The surface this antibody Fv covers is almost entirely helical. It mixes hydrophobic side chains with acidic, basic and neutral polar ones, and it belongs to a DUF721 domain-containing protein from Bacteroidota. The sequence shown may be just one domain of that protein.

Target: MSKKYRGGDVQSVGEAIRSLLNSYQLTSRFDEANLIDSWERIVGKPISKRTKKLFIKNKVLFVEFDSPTMRKDFSLYKAQVLEMFKKEFGAGVITEIVPM

Starting design: VH: QVQLVQSGAEVKKPGASVKVSCKASGYTSTVFYENWMRQAPGQGLEWMGWISADDRETKYADKFQGRVTFTLDTSISTAYMELSRLRSDDTAVYYCARNYSPQTGLLYWGQGTLVTVSS VL: DVVMTQSPLSLPVTLGQPASISCRSSQSLAEYKRLDDLHWYLQKPGQSPQLLIYKGSFRASGVPDRFSGSGSGTDFTLKISRVEAEDVGVYYCMQNRQTPHTFGQGTKLEIK

Here is the predicted structure of the unmutated complex.
């Protein structure tokens, strides 16, 4: 399923792959895996190391944290995190983040 | 949602120390980086460093290393910046500001604390 | 240290006209894809700075859509499509890719 571009950087390759996946209507599953793999990069190490479980259902990213305190803390930053995910992977992949 | 309220203006003599406080109100958080900046009169912003609430790790800009100390008292939601061996060129407004990662935008800012160092 | 260079340093603008501020870094600020460690702040007269744009192009909550950030790597631009009176102040770009984190010199926007 992967396509390689000569001389492209990671961002260029990612854009090309996304365009191909959209064309074949495989976007949701591939983007879901990419979102999960990208969690630490987007939220940072402190939030990532307190994350127990992460999954996508019906365009909602569900995040289980290791404590109710971390769940509250994340709500302060949720809007920024959501906007970064939408910009990087497209608004149609994730429409909401629900901490639990 | 979070308001950062800093301590009042200070006047100090060269050689003294100053300790500026930054209290979070409205909501207590345990995951944040408290950054400290300063702005000399009529000049731009200068980053001094940060302290991580998660593990108390600190990072100080080299020019302040050895003169500045950041601390947190999470029981009262207050961060502190202490700058020692003050010089006249330390006269500035000092700001605290928060982000959740060292590489993202500083979302919440304190109102600033003027520190004047004069003989 | 990563040097951040803004231009212009003084920007007189007529109300309702567009404004553009350039920020150039001495080293690449790219982290991953379209996430550059470059942020824009506005310091209105007598106030502390406030976040306008984070990670190169994302508007902070409550920032009007007349503000936009663009660029990547070493060259970044903040645009205001129609300047309003409340936009007066000093604009700073900031990088936090490397320590020490550094700010541009500031661009003072004034209504002429």
């Amino acid at each position: 399923m992967s396509k390689k571009y000569r001389g492209g950087d990671v961002q260029s390759v990612g854009e090309a792959i996304r365009s191909l996946l959209n064309s074949y209507q495989l976007t949701s599953r591939f983007d879901e895996a990419n979102l999960i793999d990208s969690w630490e990069r987007i939220v940072g190490k402190p939030i990532s190391k307190r994350t127990k479980k992460l999954f996508i259902k019906n365009k909602v990213l569900f995040v289980e944290f290791d404590s109710p305190t971390m769940r509250k803390d994340f709500s302060l930053y949720k809007a920024q995190v959501l906007e970064m995910f939408k910009k990087e992977f497209g608004a149609g992949v994730i429409t909401e983040i629900v901490p639990m | 949602q979070v308001q950062l309220v800093q301590s009042g203006a200070e006047v100090k003599k060269p050689g003294a120390s100053v300790k500026v406080s930054c209290k979070a109100s409205g909501y207590t958080s345990t995951v944040f980086y408290e950054n400290w900046m300063r702005q000399a009169p009529g000049q731009g912003l200068e980053w001094m460093g940060w302290i991580s609430a998660d593990d108390r790790e600190t990072k100080y800009a080299d020019k302040f290393q050895g003169r500045v100390t950041f601390t947190l008292d999470t029981s009262i939601s207050t961060a502190y910046m202490e700058l020692s061996r003050l010089r006249s060129d330390d006269t500035a407004v000092y700001y605290c500001a928060r982000n959740y990662s060292p590489q993202t935008g500083l979302l919440y800012w304190g109102q600033g604390t003027l520190v004047t160092v004069s003989s | 240290d990563v040097v951040m260079t803004q231009s212009p340093l003084s920007l007189p603008v007529t109300l309702g006209q567009p404004a553009s501020i350039s920020c150039r870094s001495s080293q690449s600020l790219a982290e991953y894809k379209r996430l550059d460690d470059l942020h824009w702040y506005l310091q209105k007269p007598g106030q502390s700075p406030q976040l306008l744009i984070y990670k190169g192009s994302f508007r902070a909550s409550g920032v009007p859509d007349r503000f936009s950030g663009s660029g990547s790597g070493t060259d970044f631009t903040l645009k205001i499509s129609r300047v309003e009176a409340e936009d007066v102040g000093v604009y700073y770009c900031m990088q936090n890719r490397q320590t020490p984190h550094t700010f541009g010199q500031g661009t003072k926007l004034e209504i002429k």

All structures and effects described here are computational predictions, judged at the binding interface rather than measured. Numbering runs sequentially along each chain, without an antibody scheme. Binder residues are marked heavy or light, and unmarked residues are the target's.

At the start, CDR-H1 gathers around D73, CDR-H2 reaches K49 and R50, and CDR-H3 rests on V43, I47 and Y77. The light chain covers R41 and the helix from Q80 to E88. Each variant is compared with the parent, the best design so far.

We begin with light F58L in CDR-L2, where phenylalanine lies against E83, M84 and K87. Predicted affinity rises sharply, and this variant becomes the parent. Leucine keeps the same partners, while light L35 gains contact with K87 and light Y54 forms a hydrogen bond to the Q80 backbone. The smaller hydrophobic side chain probably lets its neighbours settle against the helix.

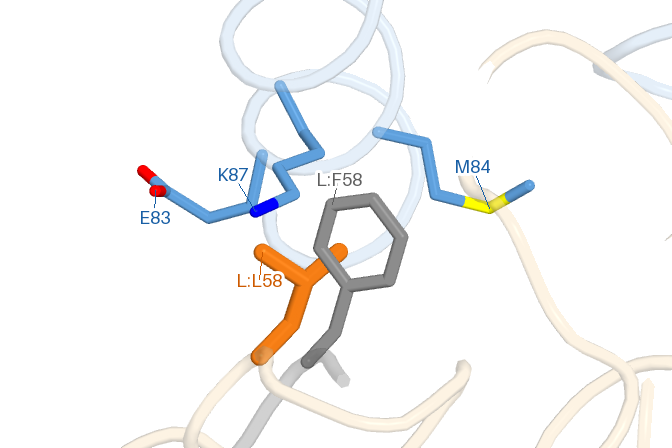
Light F58L beside E83, M84 and K87, with the old side chain gray, the new one orange and target residues blue. These views use one predicted model apiece and draw its polar contacts as dashes; the text counts only contacts that most of the models share.

Heavy Y100R replaces a CDR-H3 tyrosine nestled among V43, I47, Y77, Q80 and V81. Predicted affinity falls steeply, so the parent stays. The variant has no reliably modelled pose from which to read contacts. A likely cause is the cost of placing a charge in a largely nonpolar site.

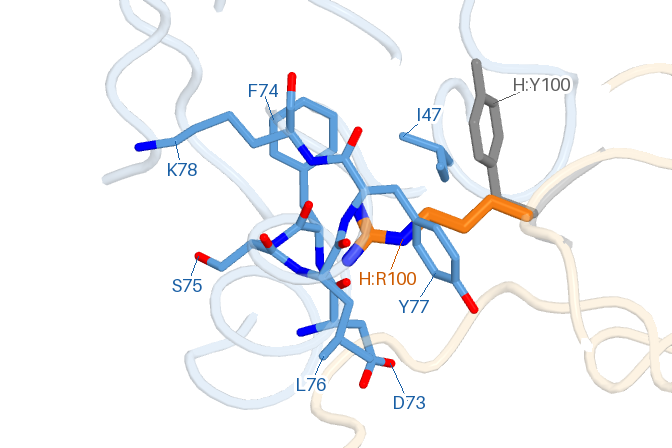
Heavy Y100R, laid onto the parent's pose, near I47, D73 and Y77.

In the same loop, heavy T104A trims a threonine that only grazes Q80 and M84. Predicted affinity rises, and the substitution is carried forward. Alanine just brushes Q80. Elsewhere, light R34 gains contact with K87 and a hydrogen bond to the E88 backbone, while heavy V31 leaves I47 and light K33 leaves E88. The benefit may therefore be indirect, arising from how the loops sit.

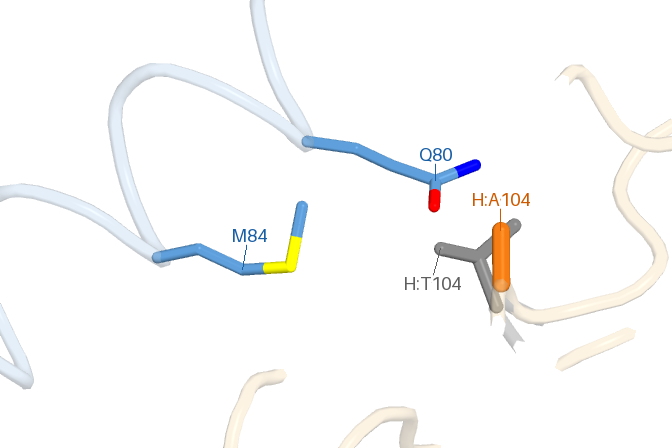
Heavy T104A next to Q80 and M84.

The next variant pairs heavy Y33H with light Y54V. The heavy-chain tyrosine touches P46, and the light-chain one, a framework residue, touches Q80. There is a large fall in predicted affinity, and neither is kept. Histidine hardly reaches P46, whereas valine still meets Q80. Losing either broad ring could loosen the fit, but this pair cannot tell us which matters.

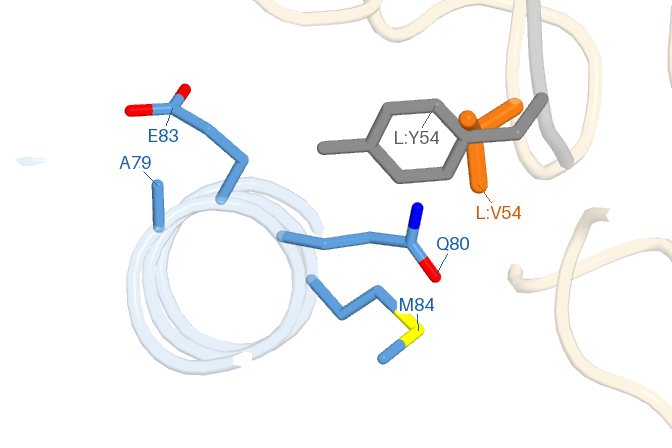
Light Y54V with A79, Q80, E83 and M84.

Light L58E puts a carboxylate in place of the leucine covering E83, M84 and K87. Predicted affinity falls far below the parent's, so leucine stays. Glutamate loses M84 and sits close to the like-charged E83, while light R34 lets go of K87 and E88 and heavy S29 loses its hydrogen bond to D73. Repulsion and lost hydrophobic contact plausibly outweigh any attraction to K87.

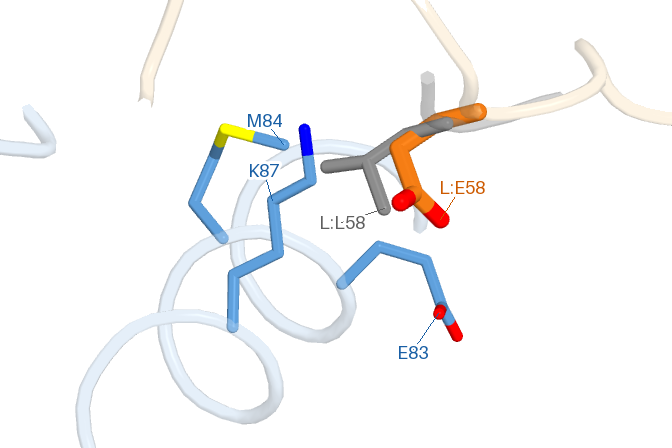
Light L58E facing E83, M84 and K87.

Light R34G removes a CDR-L1 arginine that leans on K87 and E88 and hydrogen-bonds to the E88 backbone. Predicted affinity is about unchanged, and the parent is retained. Glycine makes only a glancing contact with K87. The arginine's interactions apparently bring little net benefit, perhaps because ordering and desolvating a long side chain has its own cost.

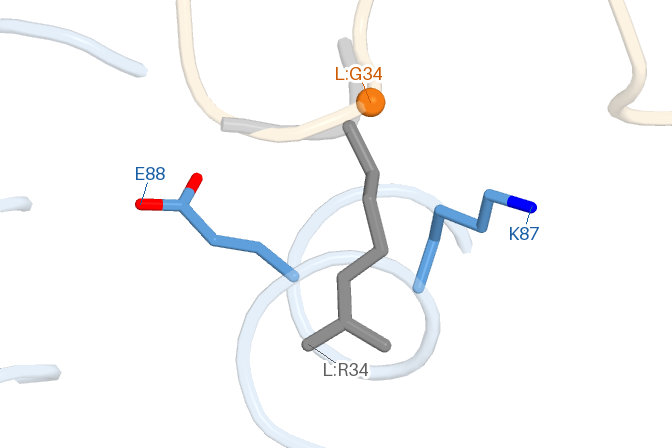
Light R34G alongside K87 and E88.

Heavy S29P changes a CDR-H1 serine that hydrogen-bonds to D73. Predicted affinity holds steady, and proline is not adopted. Its ring rests against D73 and L76, and the heavy V31 backbone gains a hydrogen bond to Y77. These contacts may compensate for the missing hydroxyl.

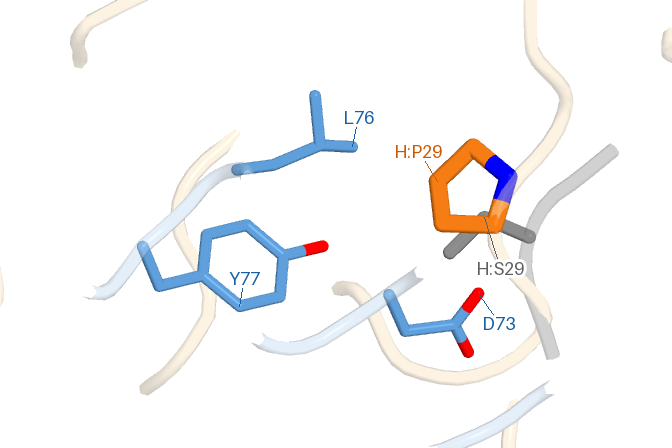
Heavy S29P near D73, L76 and Y77.

Heavy Y33I alters the tyrosine on P46, this time alone. With predicted affinity essentially level, the parent stands. Isoleucine scarcely meets P46, and heavy S29 trades its D73 hydrogen bond for simple contact. New hydrogen bonds join the heavy V31 backbone to Y77 and heavy N99 to Q80. This ring seems dispensable, which casts suspicion on light Y54V in the earlier pair, although histidine could carry its own penalty.

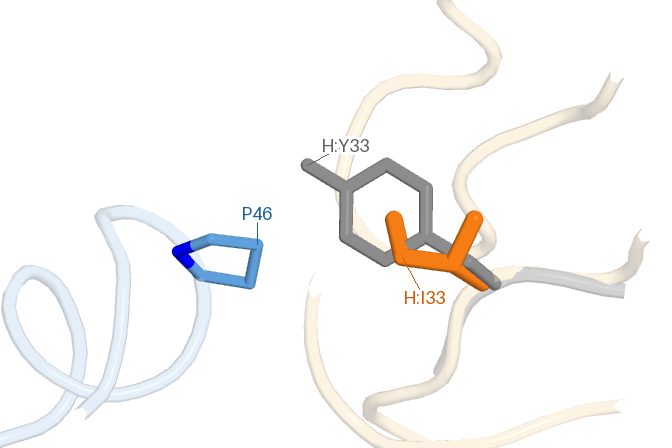
Heavy Y33I beside P46.

Now consider heavy Y108V together with light Y54L. Heavy Y108 lies against Y77 and hydrogen-bonds to the L76 backbone, while light Y54 contacts Q80. Predicted affinity falls, and the pair is set aside. Valine has no lasting target contact, though leucine still touches Q80. The lost CDR-H3 interactions, the missing light-chain ring, or both could be responsible.

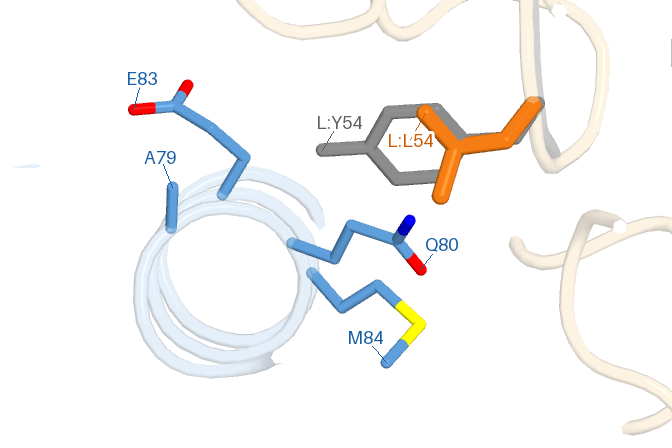
Light Y54L against A79, Q80, E83 and M84.

Heavy S29R and heavy T30I replace neighbours that both hydrogen-bond to D73, with the threonine also touching T69. Predicted affinity hardly moves, leaving the parent in place. Arginine reaches T69, isoleucine has no stable partner, and heavy F32 now meets I47, M70 and D73. Other contacts disappear, including that of heavy V31 with P46. The loop seems to find a different arrangement of similar worth.

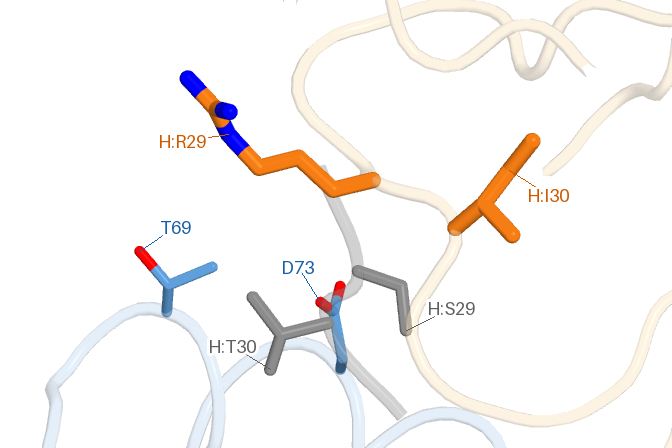
Heavy S29R and heavy T30I near T69 and D73, with the parent laid onto the new pose.

In CDR-H2, heavy D54P replaces an aspartate that touches P46 and forms a salt bridge with K49. The result is a fall in predicted affinity, so aspartate remains. Proline makes no persistent contact, and the hydrogen bond from heavy S29 to D73 also goes. Losing the charge pair is the simplest explanation, though proline may also distort the loop.

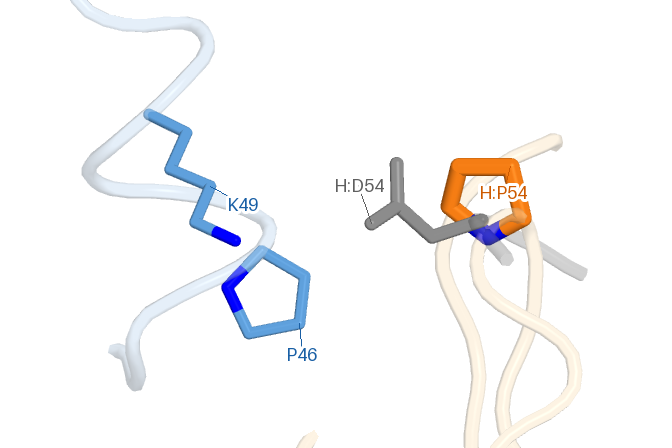
Heavy D54P with P46 and K49.

Heavy G105Y and light Y32S add a ring to one chain and remove one from the other. The glycine only skims Q80, while the light-chain tyrosine lies against R41 and E88. Predicted affinity rises, and both substitutions enter the parent. Heavy Y105 covers Y77 and Q80, and light S32 hydrogen-bonds to E88. CDR-H1 adjusts too: heavy Y27 engages Y77, and the heavy T28 backbone bonds to D73 as heavy T30 releases it. Better filling around Y77 and a small donor for E88 could each help, but their shares cannot be separated.

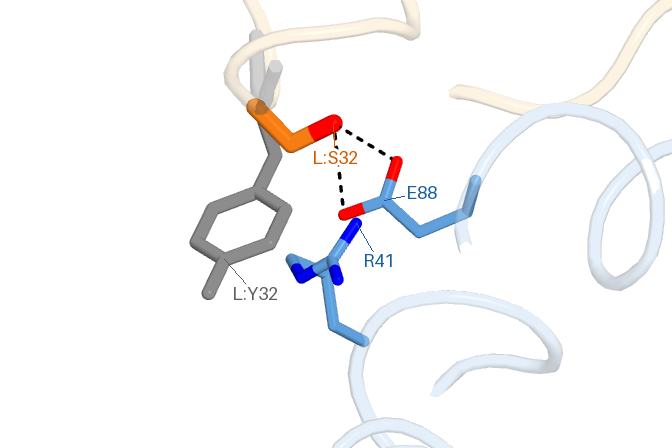
Light Y32S near R41 and E88.

Heavy Y105S with light Y54E changes both tyrosines beside Q80. Heavy Y105 also touches Y77, while light Y54 touches M84 and hydrogen-bonds to the Q80 backbone. Predicted affinity falls, and the parent keeps its tyrosines. Both new side chains hydrogen-bond to Q80, but the ring contacts with Y77 and M84 are gone. Polar bonds, which compete with water, probably cannot repay that lost packing.

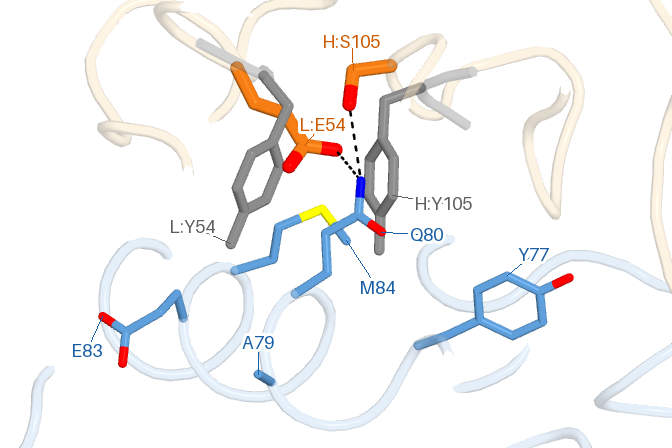
Light Y54E and heavy Y105S around Y77, Q80 and M84.

Heavy Y100W and heavy S101I enlarge adjacent CDR-H3 residues. The tyrosine sits on V43, I47 and Y77, and the serine lightly brushes V43 and G44. Here predicted affinity falls, and neither substitution is retained. Tryptophan adds V81 and M84 to the tyrosine's partners, and isoleucine presses on G44. However, heavy V31 loses I47, heavy Y105 loses Y77 and heavy S29 loses T69. Extra bulk at either position may displace its neighbours.

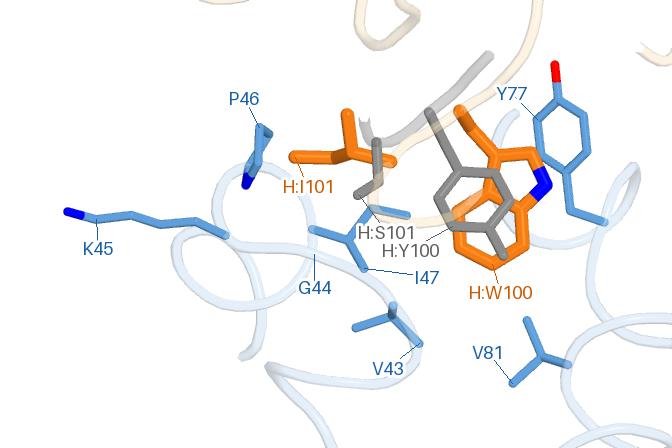
Heavy Y100W and heavy S101I among V43, G44, I47, Y77 and V81.

Light S32E exchanges the serine that hydrogen-bonds to E88 for glutamate. Predicted affinity falls sharply, so serine stays. Glutamate finds no steady partner, light E31 loses its salt bridge with R41, and light R34 leaves K87. Repulsion from E88 probably pushes this part of CDR-L1 away.

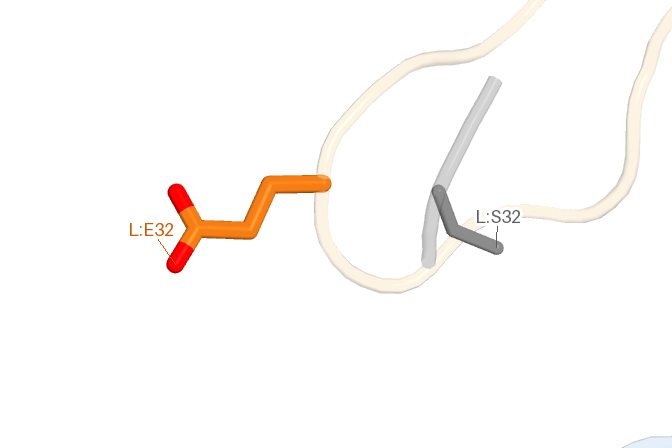
Light S32E, with the parent laid onto the new pose and no target residue close enough to draw.

Light L58Y places an aromatic ring where leucine meets E83, M84 and K87. A steep fall in predicted affinity follows, and leucine is kept. Tyrosine holds only K87, and the CDR-H1 hydrogen bonds around D73 reshuffle. Taken with phenylalanine, this suggests that a rigid ring fits here less well than a compact aliphatic group.

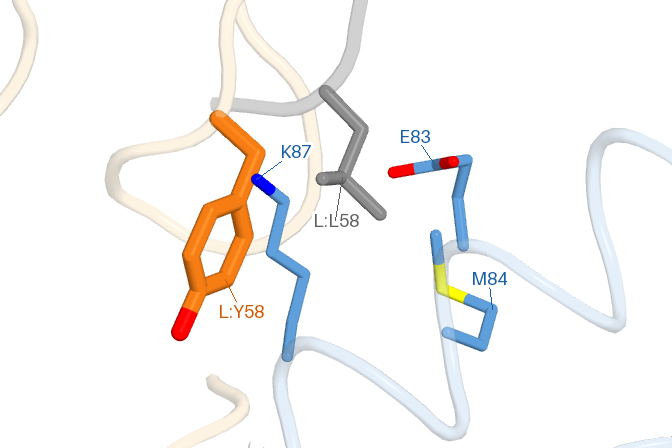
Light L58Y beside E83, M84 and K87.

Heavy S29L replaces a serine that now touches T69 and bonds to D73 through both backbone and side chain. Predicted affinity stays about the same, as does the choice of parent. Leucine lies against D73 and Y77, heavy Y27 shifts from Y77 to K72 and D73, and heavy V2 loses L76. Again, the loop appears able to exchange one set of contacts for another.

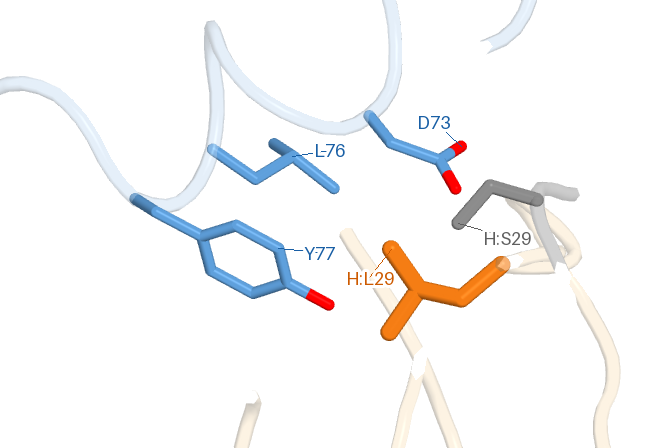
Heavy S29L near D73, L76 and Y77, with the parent laid onto the new pose.

The best design overall carries heavy T104A, heavy G105Y, light Y32S and light F58L. Its predicted affinity is far above that of the starting design, and its interface is modelled with confidence.

Final design: VH: QVQLVQSGAEVKKPGASVKVSCKASGYTSTVFYENWMRQAPGQGLEWMGWISADDRETKYADKFQGRVTFTLDTSISTAYMELSRLRSDDTAVYYCARNYSPQAYLLYWGQGTLVTVSS VL: DVVMTQSPLSLPVTLGQPASISCRSSQSLAESKRLDDLHWYLQKPGQSPQLLIYKGSLRASGVPDRFSGSGSGTDFTLKISRVEAEDVGVYYCMQNRQTPHTFGQGTKLEIK

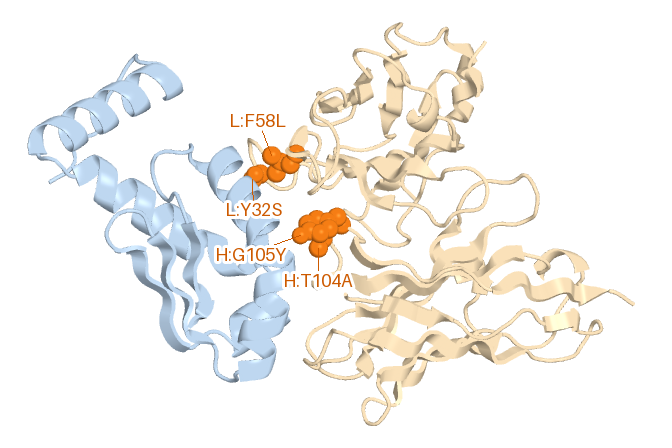
The final complex, with the target pale blue, the binder pale orange and side chains that differ from the start as orange spheres.

What does this target want from a binder? Over E83, M84 and K87, the predictions favor a compact hydrophobic side chain at light 58, with leucine well ahead of phenylalanine, tyrosine and glutamate. On V43, I47 and Y77, they favor tyrosine at heavy 100. Arginine is strongly disfavored there, and tryptophan is disfavored at least when paired with heavy S101I. Around Y77 and Q80, they favor a small alanine at heavy 104 and tyrosines at heavy 105, heavy 108 and light 54, though the evidence for those rings comes only from paired substitutions.

Among the polar contacts, the predictions favor aspartate at heavy 54, facing K49 and R50, and an uncharged residue such as serine at light 32, facing E88. CDR-H1 can cover D73 in several ways, and heavy 29 accepts varied side chains, while heavy 33 tolerates isoleucine and light 34 tolerates glycine. The changes to avoid, on these predictions, are acidic side chains near E83 or E88, charge in the hydrophobic patch, and bulk that gains contacts at its neighbours' expense.